# Mutating a nanobody against the ParE1/3/4 toxin

The target, toxin ParE1/3/4 from Rhizobiaceae: MTGRYSILYLPEAVRELIDIHDMIAAYAGIHIAGQKLADIEAVTKRLAEMPYKAPIRDGFPSGLRTIPAGQKAVICFTVDDEEQTVRIVAISYAGSDWMSKARDRLESFR

The starting binder, a 119-residue nanobody: QVQLAETGGGLVQPGGARTLSCAASESISRFFQLGWYRQAPGKPRELVAEIMFFGTTDYGDSLKGRFTISRDNAANTVNLQMNNLAPEDTALYYCNAELLRGDKLEQYWGQGTQVTVSS

Computed backbone of the complex, before any changes:
Amino acid sequence: MTGRYSILYLPEAVRELIDIHDMIAAYAGIHIAGQKLADIEAVTKRLAEMPYKAPIRDGFPSGLRTIPAGQKAVICFTVDDEEQTVRIVAISYAGSDWMSKARDRLESFR
Amino acid sequence: QVQLAETGGGLVQPGGARTLSCAASESISRFFQLGWYRQAPGKPRELVAEIMFFGTTDYGDSLKGRFTISRDNAANTVNLQMNNLAPEDTALYYCNAELLRGDKLEQYWGQGTQVTVSS
């Protein structure tokens, strides 16, 4: 693909970003939390140009893909070539259960 | 209900500069995304600039370097600095915001402010 994709977040993924920020801020302070969350945002922005960076994960509907963000975060996303859109389905941090969440969210969008 | 109000438009000479401001009725620190779009007559609305909750920015094609988006938390505004303006920058400029309210992303638009670059 040669075009630039739009990045769309599910509301649940936006909630996860906010919750992750608040958790890090509580134990490491607002400055560190802001830096960590900005790093996660930057990884999602790169998907606009390289949406196929990660392969589709077996066992998930709708072509779920995952990519690490730093050492503790996983970004779960799908790619819609017709709309040229990357949809951010879930964001996990520090080993939270992204598999169950991503499956539920992808199945509810049918 | 969130209200967005744009200011700073008007007539400007080619090569000139202008700062647009968008004031919000809620704290701008609550918005997941804040941005500027523009629409010239007979053309589709297009992205000018956006700034995400944690500071990542993006710009429309060929606008990075001339246009800069920033937040001013003290003034509660999102600002667009426009430099080296040309007639093709003439458009109605809209402030846009997304807010996570409950379990939904809600989108809000201002009424727009006209920027006219004289030829």
């Amino acid at each position: 693909m040669t075009g630039r994709y739009s990045i769309l977040y599910l509301p649940e993924a936006v909630r996860e970003l906010i919750d992750i920020h608040d958790m890090i801020a509580a134990y490491a302070g607002i400055h560190i939390a802001g830096q960590k969350l900005a790093d996660i945002e930057a990884v999602t922005k790169r998907l606009a140009e390289m949406p196929y960076k990660a392969p589709i994960r077996d066992g998930f509907p709708s072509g779920l893909r995952t990519i690490p963000a730093g050492q503790k975060a996983v970004i779960c996303f799908t790619v819609d070539d017709e709309e040229q859109t990357v949809r951010i389905v879930a964001i996990s941090y520090a080993g939270s259960d992204w598999m169950s969440k991503a499956r539920d969210r992808l199945e509810s969008f049918r | 209900q969130v209200q967005l109000a744009e200011t700073g438009g008007g007539l400007v000479q080619p090569g000139g500069a202008r700062t647009l401001s968008c004031a919000a009725s809620e704290s701008i620190s609550r918005f997941f995304q804040l941005g500027w779009y523009r629409q010239a007559p007979g053309k589709p609305r297009e992205l000018v600039a956006e700034i995400m909750f944690f500071g990542t920015t993006d710009y429309g094609d060929s606008l990075k370097g001339r246009f800069t988006i920033s937040r001013d938390n003290a003034a509660n505004t999102v600002n667009l600095q426009m430099n080296n303006l040309a007639p093709e920058d003439t458009a109605l400029y809209y402030c846009n915001a997304e807010l996570l309210r409950g379990d939904k992303l809600e989108q809000y638009w201002g009424q727009g402010t006209q920027v006219t670059v004289s030829s």

The site is mostly helical. The binder's CDR1 and CDR3 loops meet a largely nonpolar patch formed by the target's Tyr9, Pro11, Val14 and Leu17, with Arg15 alongside. CDR2 reaches from the target's Ile18 and His21 to its charged Glu41, Lys45 and Arg4. Numbering runs sequentially along each chain, not by an antibody scheme.

All structures and binding outcomes here are predictions, with no experimental measurements behind them. Each trial mutates the working design, the best binder so far, and is compared with it.

## Trial 1: G55L/L105Y

The binder's Gly55 makes a backbone hydrogen bond to the target's Glu41, and its Leu105 rests on Pro11 and Val14. G55L/L105Y is predicted to yield a far looser binder. No reliable pose emerges. Both mutations add bulk, so either could crowd the interface.

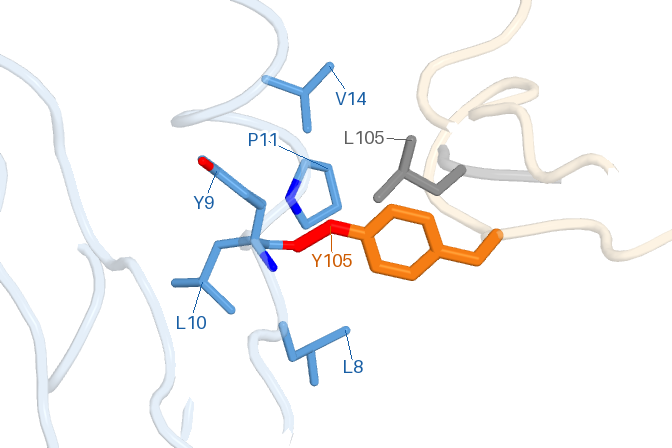
L105Y near Tyr9, Pro11 and Val14, with the old side chain gray, the new one orange and target residues blue. Dashes in these pictures mark polar contacts in a single prediction; a bond that most other predictions lack is treated as absent in the text.

## Trial 2: G55N/L105I

The same two binder positions now take asparagine and isoleucine. Predicted binding is on par with the working design, which stays unchanged. Asn55 only grazes the target's Glu41, while Ile105 lies against Tyr9 and Pro11. Isoleucine probably preserves enough of leucine's size and oily character.

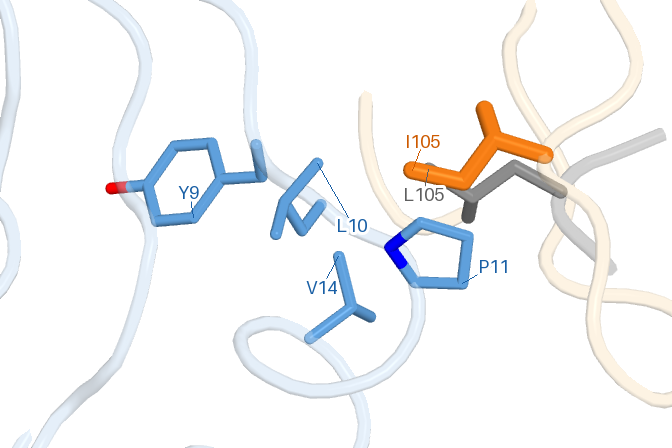
L105I beside the target's Tyr9, Pro11 and Val14.

## Trial 3: D58E/L105N

The binder's Asp58 forms salt bridges with the target's Arg4 and Lys45, and Leu105 covers Pro11 and Val14. The D58E/L105N variant is expected to bind much worse. Its placement is uncertain. A polar amide may suit the nonpolar patch poorly, or the longer acid may misplace its charge.

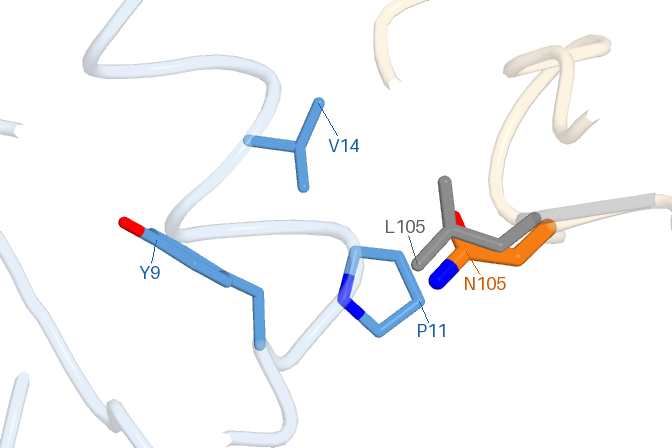
L105N, laid onto the earlier pose, near the target's Tyr9, Pro11 and Val14.

## Trial 4: F53R/L100I

The binder's Phe53 contacts the target's Ile18 and bonds through its backbone to Glu41; Leu100 touches Pro11, Val14 and Arg15. After F53R/L100I, the modelled interface is about as stable as before, and the pair is not kept. Both new residues retain those contacts. Arginine's long hydrocarbon stem can apparently stand in for the ring against Ile18.

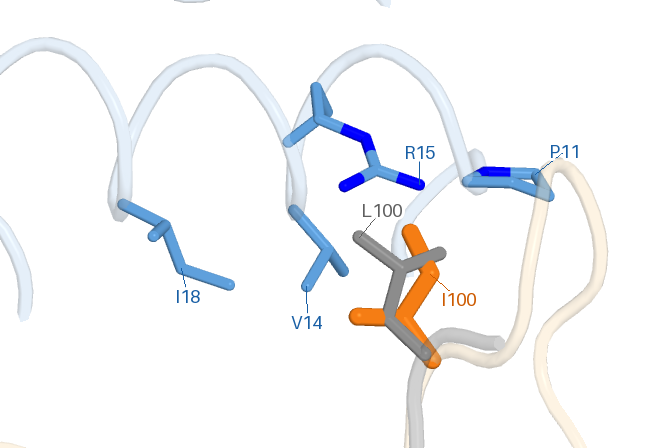
L100I among the target's Pro11, Val14 and Arg15.

## Trial 5: K104L

The binder's Lys104 only brushes the target's Pro11. Relative to the working design, K104L strengthens the predicted association and is carried forward. Leu104 makes no lasting target contact. In CDR2, Phe53 takes over the His21 contact from Phe54, and both lose backbone bonds to Glu41. These shifts do not explain the gain.

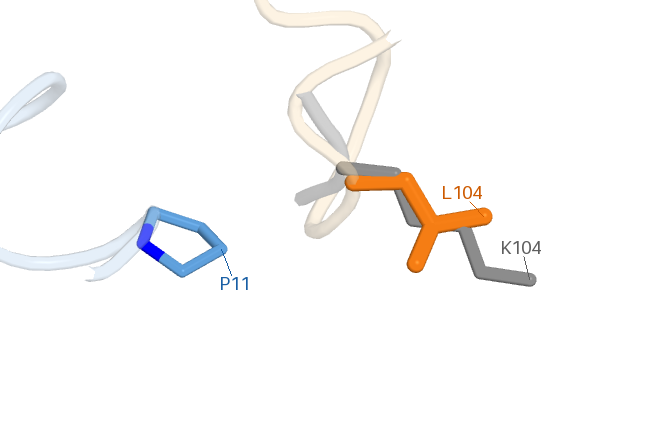
K104L near the target's Pro11.

## Trial 6: L100Y/L105W

The binder's Leu100 and Leu105 share the target's Pro11 and Val14, with Leu100 also reaching Arg15. L100Y/L105W is computed to give a far looser binder. The model cannot settle on a pose, perhaps because two large rings overfill space that accommodates leucines.

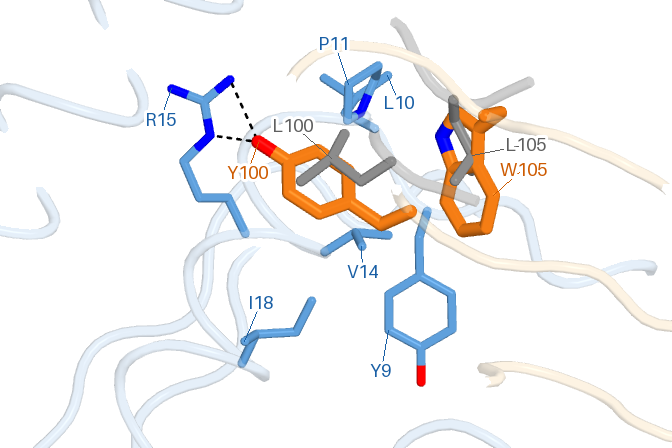
L100Y/L105W around the target's Tyr9, Pro11, Val14 and Arg15.

## Trial 7: F32H

The binder's Phe32 sits against the target's Tyr9, Val14 and Leu17. With F32H, predicted binding is far weaker than the working design's. His32 keeps Tyr9 and Val14 but loses Leu17, which Phe54 now touches, and Phe53 leaves His21. The smaller, more polar ring may cover the patch less well in this setting.

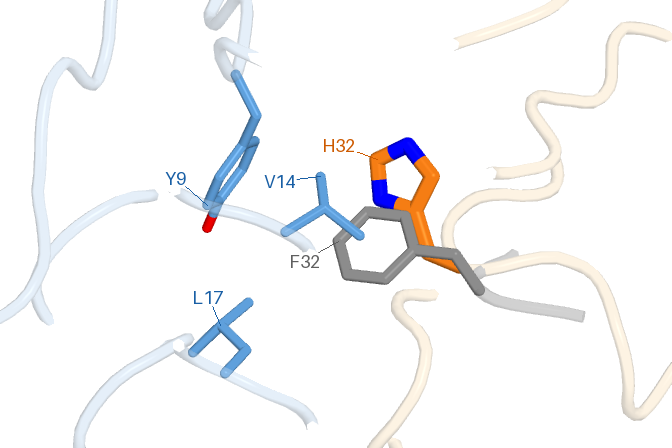
F32H facing the target's Tyr9, Val14 and Leu17.

## Trial 8: F53A/L100S

The binder's Phe53 now spans the target's Leu17, Ile18 and His21, while Leu100 meets Pro11, Val14 and Arg15. The F53A/L100S variant is predicted to bind much worse. No dependable pose is found. Shortening both side chains probably removes too much nonpolar contact.

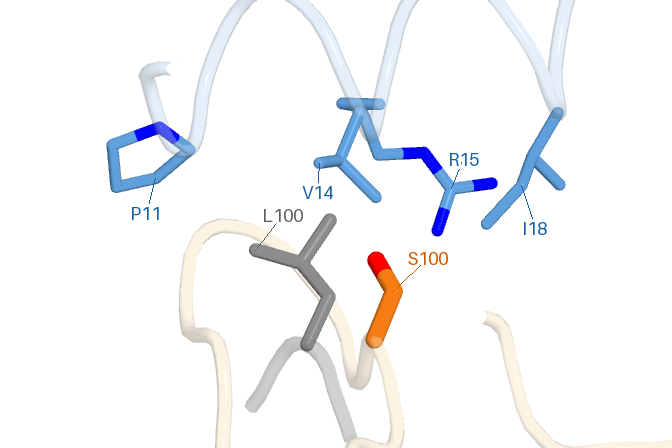
L100S near the target's Pro11, Val14 and Arg15.

## Trial 9: F32H/F53R

The binder's Phe32 and Phe53 both touch the target's Leu17, the first also covering Tyr9 and Val14, the second Ile18 and His21. After F32H/F53R, the interface is predicted to be more stable, and both mutations join the working design.

His32 holds Tyr9 and Val14, and Arg53 holds Ile18 and restores a backbone bond to Glu41. The binder's Met52 gains contacts with Tyr9, Glu41 and Lys45. Since F32H alone fared badly on the same background, Arg53 makes the difference, possibly by letting CDR2 settle differently. Mutation effects need not add up.

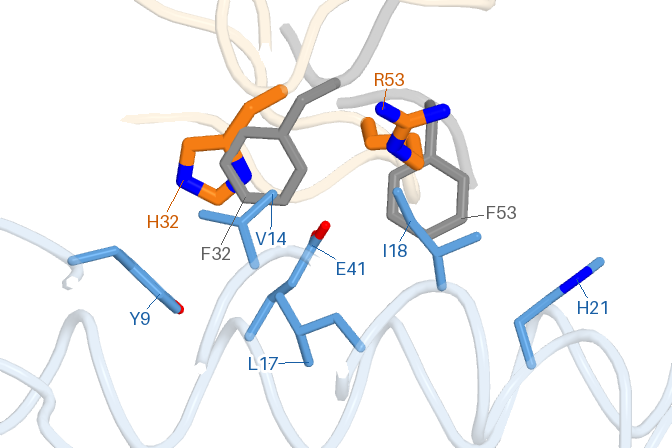
F32H/F53R with the target's Tyr9, Val14, Ile18 and Glu41.

## Trial 10: L105R

The binder's Leu105 now lies on the target's Tyr9 and Val14. L105R greatly weakens the predicted association, leaving no trustworthy pose. This single mutation suggests that a long, charged side chain fits badly on the nonpolar patch.

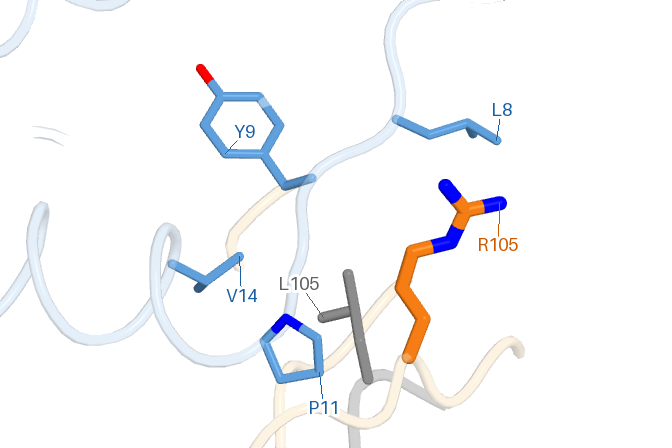
L105R, laid onto the earlier pose, near the target's Tyr9, Pro11 and Val14.

## Trial 11: T56R/L100R

The binder's Thr56 hydrogen-bonds to the target's Ala38 backbone and Glu41 and touches Lys45; Leu100 contacts Pro11, Val14 and Arg15. T56R/L100R is expected to yield a far looser binder. The pose is unresolved. Each arginine would bring bulk and positive charge near a positive target residue, Lys45 or Arg15.

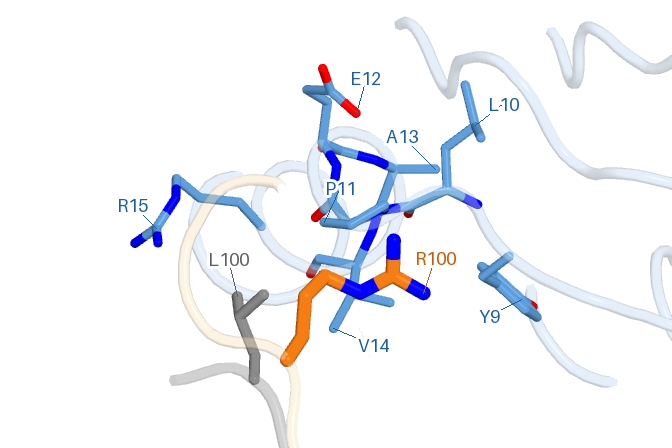
L100R, laid onto the earlier pose, near the target's Pro11, Val14 and Arg15.

## Trial 12: L100E/L104F

The binder's Leu100 rests on the target's Pro11, Val14 and Arg15, while Leu104 skims Pro11. For L100E/L104F, computed binding is weaker than the working design's. Glu100 keeps those contacts and adds a salt bridge to Arg15, and Phe104 stays peripheral. The bridge may not repay the cost of stripping water from an acid, though Phe104 could also be responsible.

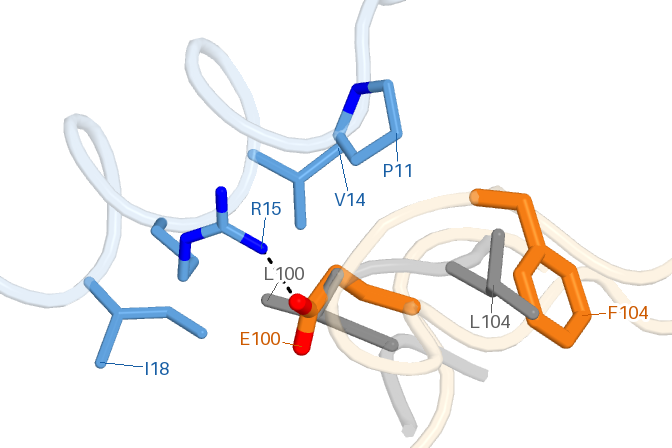
L100E/L104F beside the target's Pro11, Val14 and Arg15.

## Trial 13: R53L/D58N

The binder's Arg53 meets the target's Ile18 and Glu41, and Asp58 pairs with Arg4. The R53L/D58N variant is predicted to bind much worse. No convincing pose appears. Asparagine cannot form the salt bridge, and leucine removes the arginine on which His32 seemed to depend.

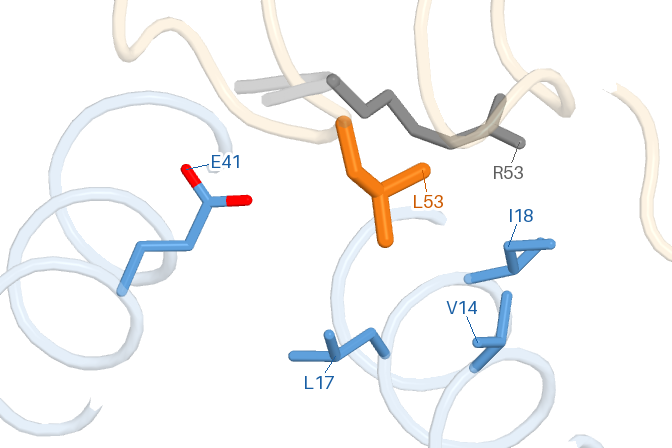
R53L near the target's Leu17, Ile18 and Glu41.

## Trial 14: F54W/D58S

The binder's Phe54 nestles among the target's His21, Leu37, Ala38 and Glu41, while Asp58 bridges to Arg4. After F54W/D58S, the modelled interface is far less stable.

Trp54 adds Leu17 and Ile18, Ser58 hydrogen-bonds to Lys45, and Arg53 pairs with the target's Asp22. However, the Arg4 bridge disappears, and the binder's His32 and Met52 both leave Tyr9. The larger ring may displace the binder, or the lost charge may outweigh the new contacts.

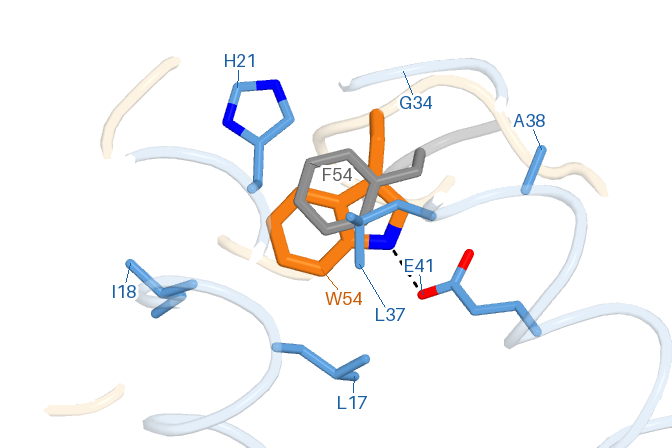
F54W among the target's Leu17, Ile18, His21, Leu37 and Glu41.

## Trial 15: T56A/Q107E

The binder's Thr56 bonds to the target's Ala38 and Glu41 and touches Lys45; Gln107 has no persistent target contact. T56A/Q107E strengthens the predicted association, and both mutations are kept.

Ala56 retains the backbone bond to Glu41 and fits against Glu41 and Ala42, while Glu107 stays off the interface. The binder's Glu50 and Asp58 gain contact with Lys45. A smaller residue may let those acids approach, but an indirect effect of Glu107 cannot be excluded.

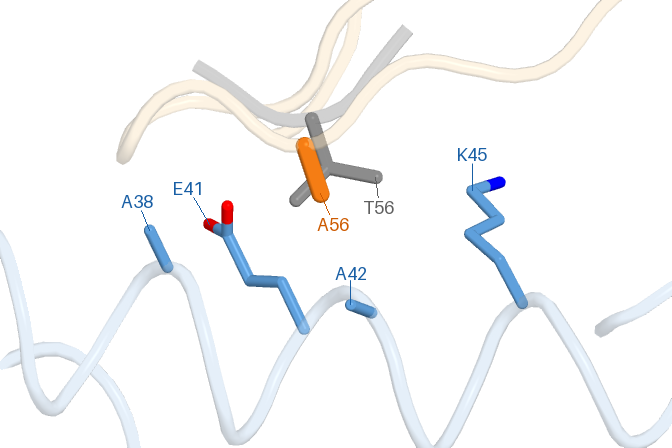
T56A beside the target's Glu41, Ala42 and Lys45.

## Trial 16: H32L/L99R

The binder's His32 touches the target's Tyr9 and Val14, whereas Leu99 makes no stable target contact. H32L/L99R is predicted to yield a looser binder. Leu32 keeps the same partners and Arg99 gains none, so the contacts leave the decline unexplained.

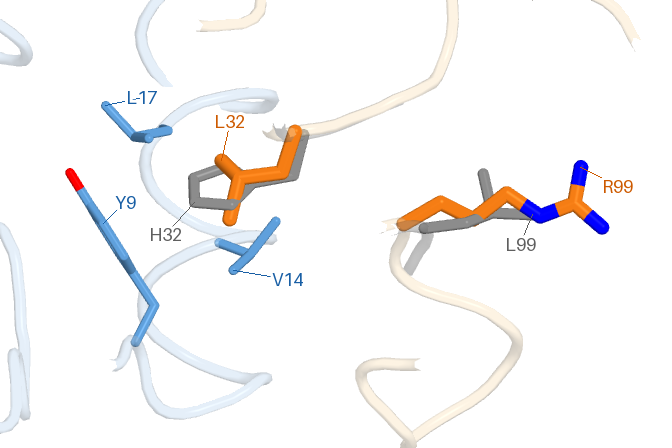
H32L/L99R with the target's Tyr9, Val14 and Leu17.

## Trial 17: Y59K/L100I

The binder's Tyr59 grazes the target's Arg4, and Leu100 covers Pro11, Val14 and Arg15. With Y59K/L100I, predicted binding is far weaker than the working design's. Lys59 remains at the edge of Arg4, and Ile100 loses Arg15. L100I was tolerated in trial 4, which casts suspicion on lysine's positive charge near Arg4, although the background has since changed.

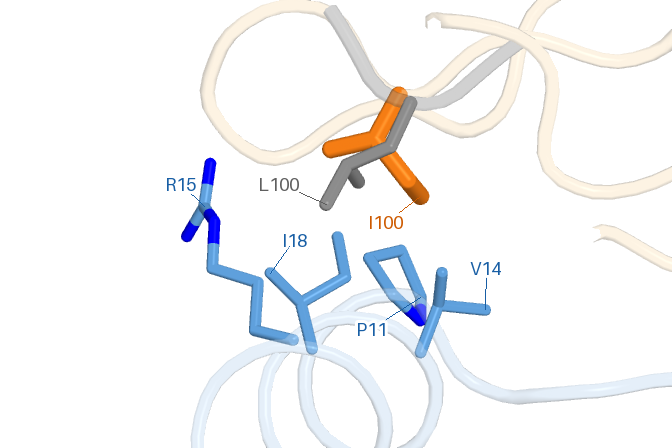
L100I near the target's Pro11, Val14 and Arg15.

## The final design

The best design comes from trial 15 and carries F32H/F53R/T56A/K104L/Q107E. It is predicted to bind far better than the starting nanobody, with a confidently modelled interface.

Its sequence: QVQLAETGGGLVQPGGARTLSCAASESISRFHQLGWYRQAPGKPRELVAEIMRFGATDYGDSLKGRFTISRDNAANTVNLQMNNLAPEDTALYYCNAELLRGDLLEEYWGQGTQVTVSS

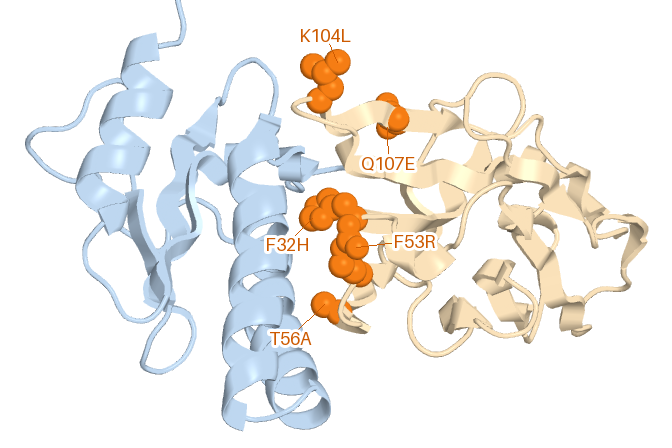
The final complex, with the target pale blue, the binder pale orange and side chains that differ from the start as orange spheres.

## What this target wants from a binder

On the target's Tyr9, Pro11, Val14 and Arg15, the predictions favor medium-sized aliphatic side chains, best represented by the binder's Leu100 and Leu105. Variants with aromatic, polar or charged residues there all fare worse, though only L105R was tested alone. The binder's Gly102 adds a backbone bond to Arg15, and leucine is preferred to lysine at peripheral position 104.

In the middle of the site, they favor the binder's His32 together with Arg53, helped by Met52 on Tyr9. Avoid introducing His32 alone. Phe54 suits the surface between the target's Leu17, His21 and Leu37, and the backbone of binder residues 53 to 56 bonds to Glu41, with small residues favored at 55 and 56.

At the target's Arg4 and Lys45, the predictions favor acids: the binder's Asp58 pairs with Arg4, and Glu50 with Lys45, which Gln33 also hydrogen-bonds. Every variant replacing Asp58 or adding positive charge at 56 or 59 is predicted to bind much worse, though each carries a second mutation. Keep that aspartate, and do not assume that a new salt bridge elsewhere will improve a design.